Designing a nanobody against an Enterococcus PRD domain

The surface we are covering is a largely hydrophobic patch of helices and loops, dotted with charged residues, on a PRD domain-containing protein from Enterococcus. Our binder is a nanobody that meets it with all three CDR loops and some framework.

The target: MQLTEESQKILQSNPYKKELQEVVDYTAHLLEDKQIYPTDLQWTILINHLSEMVIREKEKRAILEVDPAMFSEVSEEAMLISQLVVKKVGELPKDEIYVLSIHFESAKQNEEEAK

The starting nanobody: EVQLLESGGGEVQPGGSLRLSCAASGFSTMNDWMSWYRQAPGKQREWVSVIYLLDITFYAESVKGRFTISRDNAKNTLYLQMSSLRAEDTAVYYCAKNSFSAEVTNYYWGQGTLVTVKP

Predicted complex (target, then binder):
């Protein structure tokens, strides 16, 4: 997968570069298997979020508790992908699954725009 | 620094329409998650709608099909277009900024604007 210059800068600036690269590679493989194709902009935003998640996991910080109702329209597929990626990052609270799922749901909706 | 100012509330008959506005300052609305919440008398504040990055929108089941969230990045303003209003929509409506940036996770709230749907 070819990443934008901005995405490469995010990867290189993360203090946990190896861990971040492993998560990004895992995520890219999973999305390809599910035939989900984020745009370049969607990838940049996603990689930035994954970078933040890796940092939070390594530094044992948590995001605020989220309201699950805000995520009720996220597809089961996007939620499953999110669960798998969060598990790949490490031990993060369930709230991270909800927040990350928006990125996958956004990318899934690219197919609808193509119709 | 961060300020959110809701406006557009008022009294309306059942079936009527209102558009709420939330003027934002101290941050760009396009760079964050923005949401509307409401609180009816004697009830807990409840989520109404959210607009995420790239303008993906979600709605609470109770308002789906009747309310539309949107934003105007040039005016740095969030909107909630409400239609087919019902008595149960009576509440103080708040806009919120939900930040999930690396070092700070904050919820910022406006002062609220009252919507009253008369019987």
């Amino acid at each position: 997968m070819q990443l934008t210059e901005e995405s490469q800068k995010i990867l290189q600036s993360n203090p946990y570069k190896k861990e971040l690269q492993e998560v990004v590679d895992y995520t890219a493989h999973l999305l390809e298997d599910k035939q989900i194709y984020p745009t370049d902009l969607q990838w940049t935003i996603l990689i930035n979020h994954l970078s933040e998640m890796v940092i939070r996991e390594k530094e044992k910080r948590a995001i605020l508790e989220v309201d699950p109702a805000m995520f009720s329209e996220v597809s089961e597929e996007a939620m499953l992908i999110s669960q798998l990626v969060v598990k790949k990052v490490g031990e993060l609270p369930k709230d991270e699954i909800y927040v990350l799922s928006i990125h996958f749901e956004s990318a899934k909706q690219n197919e609808e725009e193509a119709k | 620094e961060v300020q959110l100012l809701e406006s557009g509330g008022g009294e309306v008959q059942p079936g009527g329409s209102l558009r709420l506005s939330c003027a934002a300052s101290g941050f760009s609305t396009m760079n964050d998650w923005m949401s509307w919440y409401r609180q009816a008398p004697g009830k807990q504040r409840e989520w109404v709608s959210v607009i995420y990055l790239l303008d993906i929108t979600f709605y609470a089941e109770s308002v789906k099909g009747r309310f539309t969230i949107s934003r105007d990045n040039a005016k740095n303003t969030l909107y909630l277009q409400m239609s087919s209003l019902r008595a149960e929509d009576t509440a103080v409506y708040y806009c919120a900024k939900n930040s999930f940036s690396a070092e700070v996770t904050n919820y910022y709230w406006g002062q609220g604007t009252l919507v009253t749907v008369k019987p």

Numbering runs sequentially along each chain, without an antibody scheme. Every structure and outcome here is a prediction, with no measured affinity behind it. Each variant edits the best design so far, the incumbent, and only an improvement is carried forward.

Variant 1. We try I56Y in CDR2, where isoleucine touches target S106, and F100L in CDR3, where phenylalanine touches target V66 and V99. Predicted binding drops. No reliable pose emerges, so the cause stays open.

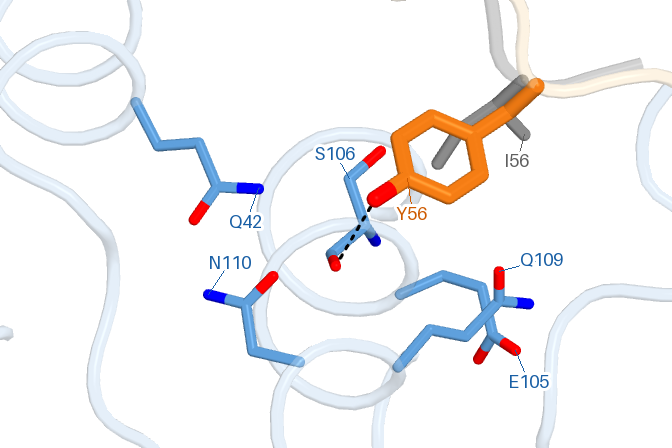
I56Y near target E105, S106 and Q109, with the old side chain gray, the new one orange and target residues blue. Dashes in these pictures mark polar contacts in a single prediction; some don't hold up in repeat predictions, and the text doesn't count them.

Variant 2. V50I, Y52L and F58R all alter CDR2. V50 touches target M70, Y52 hydrogen-bonds to that residue's backbone and meets target I102, and F58 lies against target E73, V74 and I102. The modelled grip loosens sharply, leaving no trustworthy pose. Removing two rings from a greasy surface is a plausible cause.

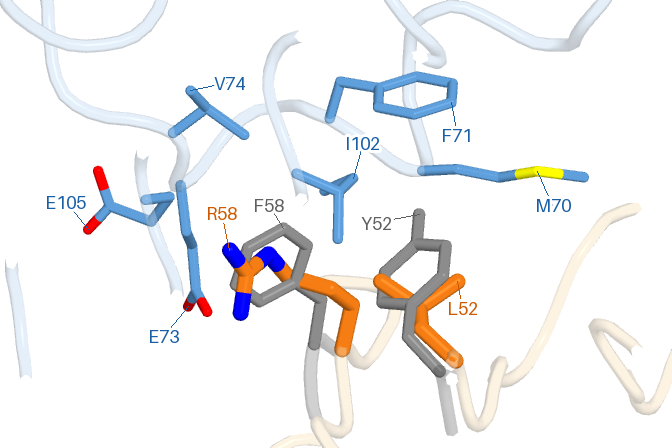
F58R and Y52L beside target M70, E73, V74 and I102.

Variant 3. E103T removes a CDR3 salt bridge to target R61. The predicted change in binding is essentially none. Threonine only grazes that arginine, while binder Y37 gains a hydrogen bond to target D67. The bridge may be worth little, or be compensated.

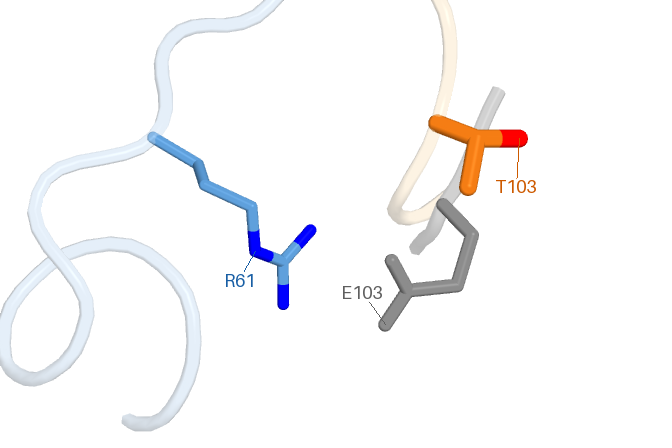
E103T beside target R61.

Variant 4. We try F58R, at the ring on target E73, V74 and I102, with T105S, at the CDR3 threonine on target I63 and L64. Computed binding falls. With no dependable pose, we can only suspect lost nonpolar contact.

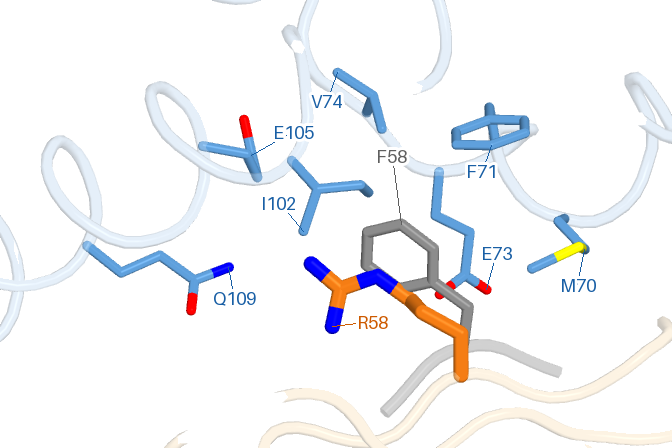
F58R among target E73, V74 and I102.

Variant 5. L53I changes a CDR2 contact with target I45, and N106L a CDR3 residue grazing target L64. The predicted grip neither tightens nor loosens. I53 keeps the contact and L106 finds no steady partner, so little seems to be traded.

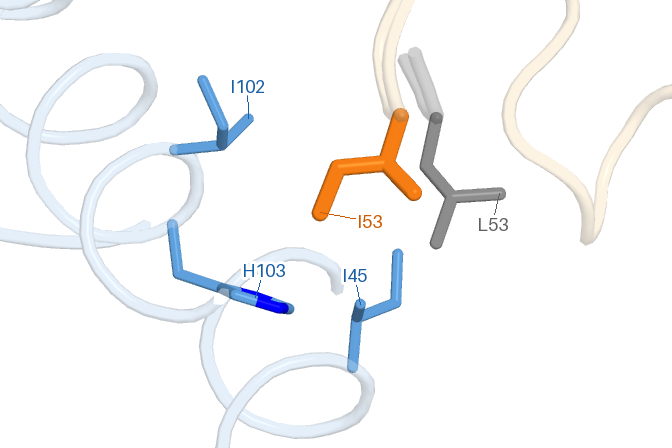
L53I near target I45, I102 and H103.

Variant 6. F58W enlarges the ring against target E73, V74 and I102, while T105V removes a hydroxyl beside target I63 and L64. The computed change in binding is a decrease. The pose is too uncertain to show why.

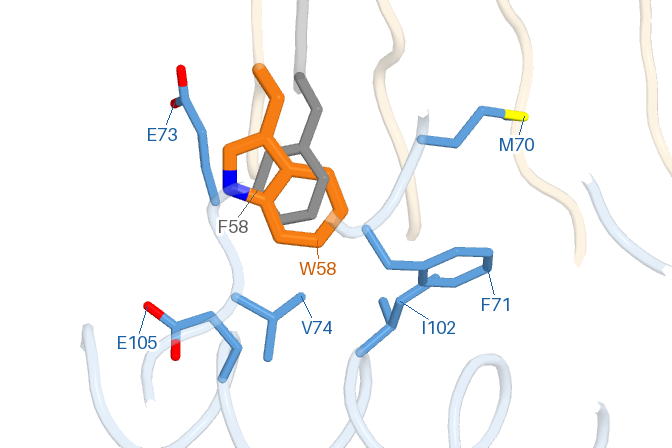
F58W among target E73, V74 and I102.

Variant 7. We try S35M, at a CDR1 serine with no steady contact, and E103Y, at the salt bridge to target R61. Predicted binding rises, and this becomes the incumbent. M35 reaches target M70, while Y103 rests on target I55 and R61, with a backbone hydrogen bond to the latter. Both add packing, so either may be responsible.

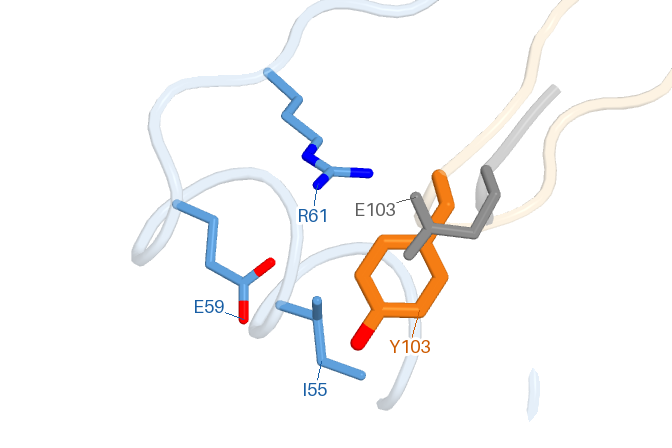
E103Y near target I55, E59 and R61.

Variant 8. I56L moves one branch of the side chain touching target S106. The modelled grip tightens greatly, and we keep the edit. L56 meets target E105 as well, while binder W33 gains target I102 and binder F58 gains target F71. Leucine's shape probably lets these rings settle better.

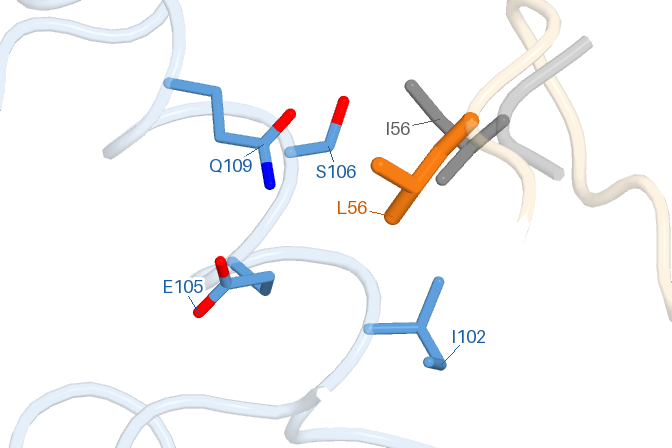
I56L among target I102, E105, S106 and Q109.

Variant 9. T105S trims a threonine that rests on target I63 and L64 and hydrogen-bonds to the latter's backbone. The prediction is a decrease in binding. Serine keeps the bond but loses the packing, suggesting that the methyl group is useful here.

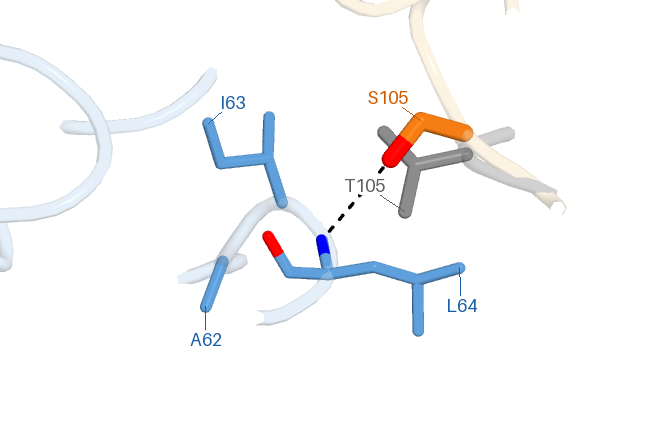
T105S beside target A62, I63 and L64.

Variant 10. We try F58Y, adding a hydroxyl against target F71, E73, V74 and I102, and Y103F, removing one by target I55 and R61. Modelled binding drops steeply, with no credible pose. Burying a polar group at 58 could be costly, though the edits are not separated.

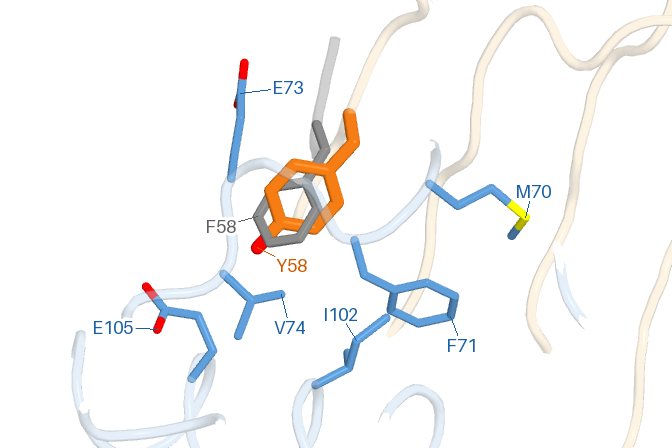
F58Y among target F71, E73, V74 and I102.

Variant 11. F58Y, at that same site, now accompanies Y52Q, which replaces a tyrosine touching target F71, I102 and the M70 backbone. The predicted grip loosens greatly. No pose is reliable, but both edits bring polarity to a patch that probably prefers hydrocarbon.

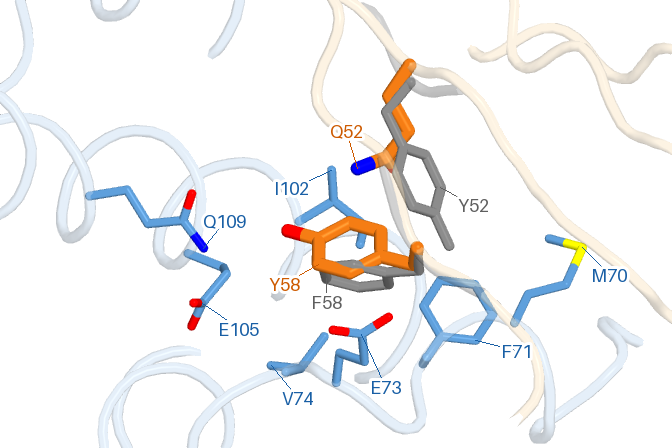
F58Y and Y52Q, laid onto the earlier design's pose, near target M70, F71, V74 and I102.

Variant 12. Y103R replaces the ring on target I55 and R61. The expected change in binding is a decrease. Arginine forms a salt bridge with target E52 but sits close to the positive target R61. Repulsion and lost packing likely outweigh the bridge.

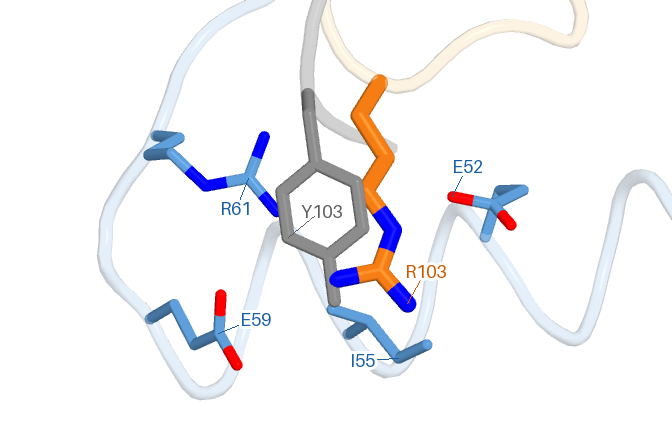
Y103R among target E52, I55 and R61.

Variant 13. We try Y52F, giving up the hydrogen bond to target M70, with N98Y and S101T in CDR3. N98 grazes target M70, and S101 makes a backbone hydrogen bond to target R56. Computed binding rises, and all three edits join the incumbent. F52 stays on target F71 and I102, T101 has no steady contact, and Y98 touches target V66 and hydrogen-bonds to the target L64 backbone. Y98 may supply the gain, but it is not tested alone.

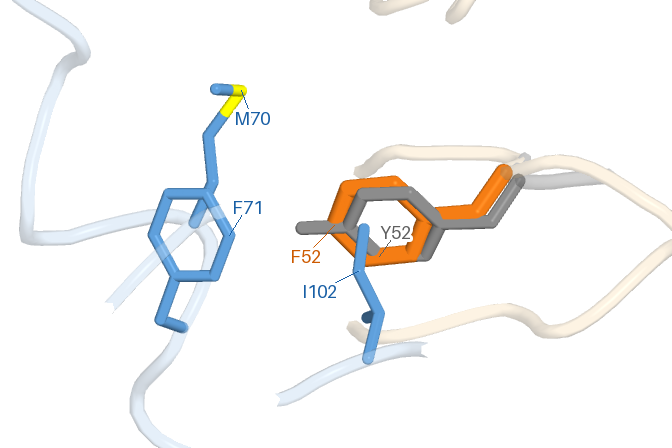
Y52F beside target M70, F71 and I102.

Variant 14. S28N and N31Q change CDR1 residues lacking steady contacts, and Y107L removes a CDR3 hydrogen bond to the target D67 backbone. The modelled grip stays about the same. Q31 and L107 merely brush the target and N28 stays free, so that bond looks dispensable.

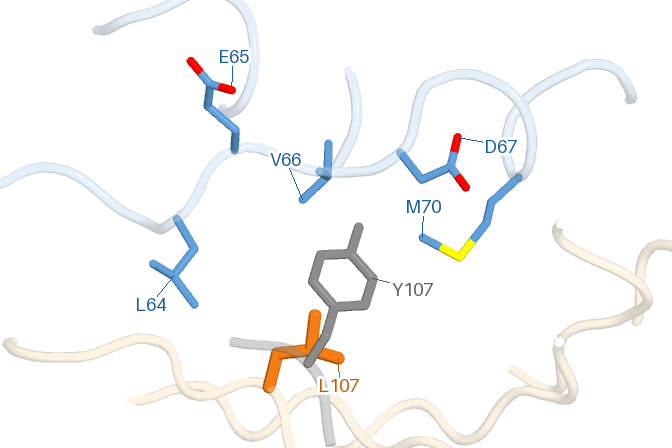
Y107L near target L64, V66 and D67.

Variant 15. M35F changes a contact with target M70, F52I the ring on target F71 and I102, and N106W a contact with target L64. The prediction is a large decrease in binding. F35 keeps its partner, but I52 loses target F71 and W106 hardly reaches target L64. Lost packing or awkward bulk could explain it.

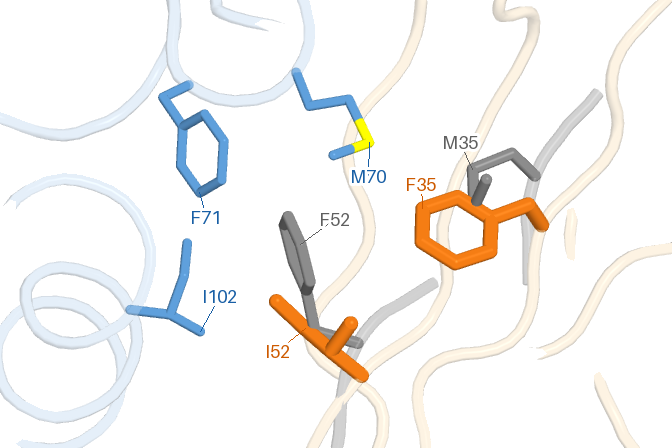
F52I and M35F beside target M70, F71 and I102.

Variant 16. We try W33F, shrinking the CDR1 ring that spans target V66, M70, F71, V99 and I102, and V50M, against target M70. Predicted binding drops. M50 keeps its contact, but F33 holds only target V99 and I102. The smaller ring seems unable to span the patch.

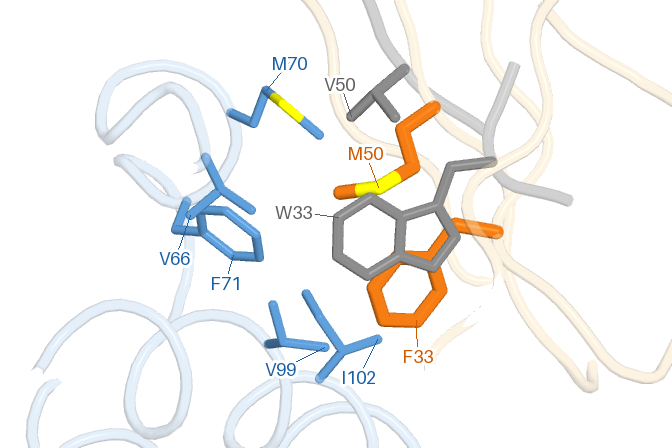
W33F and V50M among target V66, M70, F71, V99 and I102.

Variant 17. W33F returns at that broad contact, with V50I against target M70 and L56W against target I102 and S106. The computed grip loosens sharply. I50 keeps its partner and W56 meets target E105, S106 and Q109, but F33 retains only target V99. Hydrogen bonds to target D67 and E73 also vanish, perhaps because the binder shifts.

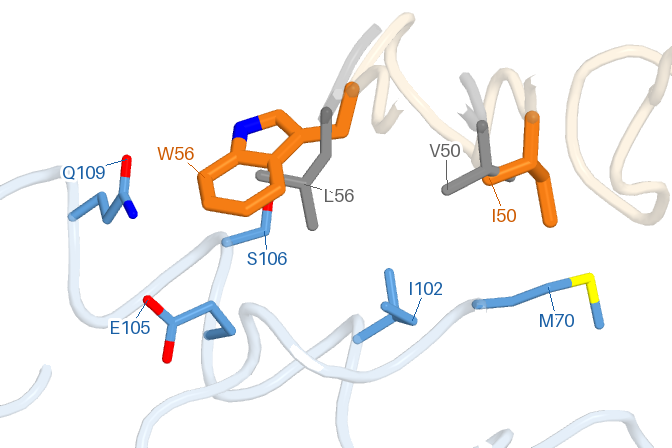
L56W and V50I near target M70, E105, S106 and Q109.

Variant 18. W33Y alters the same broad contact, V50L the contact with target M70, and Y98F the tyrosine on target L64 and V66. The modelled change in binding is a decrease. L50 adds target I102 and Y33 hydrogen-bonds to the target V99 backbone, but Y33 misses target V66, M70 and F71, and F98 loses its hydrogen bond. Those losses probably dominate.

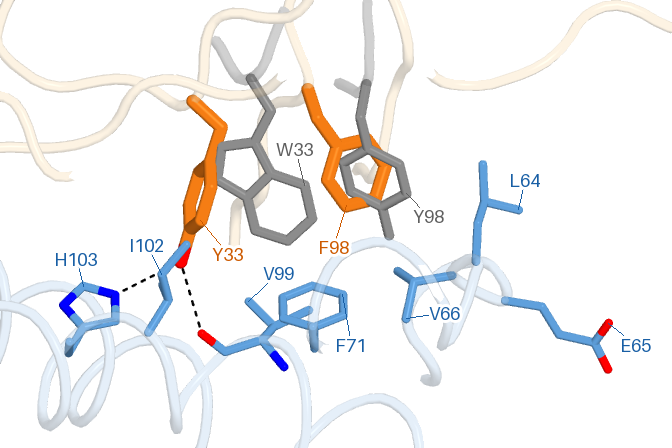
W33Y and Y98F near target L64, V66, V99 and I102.

The best design is variant 13, carrying S35M, Y52F, I56L, N98Y, S101T and E103Y. It has a confidently modelled interface and is predicted to bind far better than the start.

Its sequence: EVQLLESGGGEVQPGGSLRLSCAASGFSTMNDWMMWYRQAPGKQREWVSVIFLLDLTFYAESVKGRFTISRDNAKNTLYLQMSSLRAEDTAVYYCAKYSFTAYVTNYYWGQGTLVTVKP

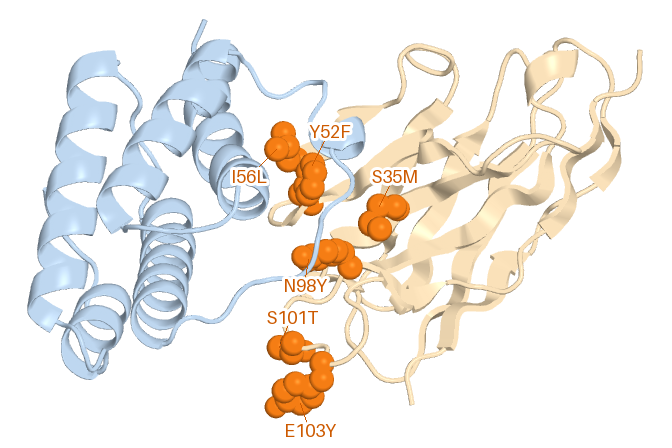
The final complex, with the target pale blue, the binder pale orange and side chains changed from the start as orange spheres.

So what does this target want? The predictions favor well-fitted hydrophobic cover over target V66, M70, F71, V74, V99 and I102. On the binder, that means tryptophan at 33, an aromatic ring at 52 and phenylalanine at 58, with M35, W47 and V50 around target M70. Leucine at 56 is the one gain traced to a single edit.

Around this core, the favored design hydrogen-bonds through Y98 to target L64 and pairs K64 with target E73. Tyrosine is preferred to arginine at binder position 103, and threonine to serine at 105, although neither is among the final model's steady contacts.

The predictions disfavor smaller rings at 33, nonaromatic residues at 52, large aromatics at 56, and arginine, tryptophan or tyrosine at 58. Those edits always come with others, so treat them as recurring warnings rather than isolated causes.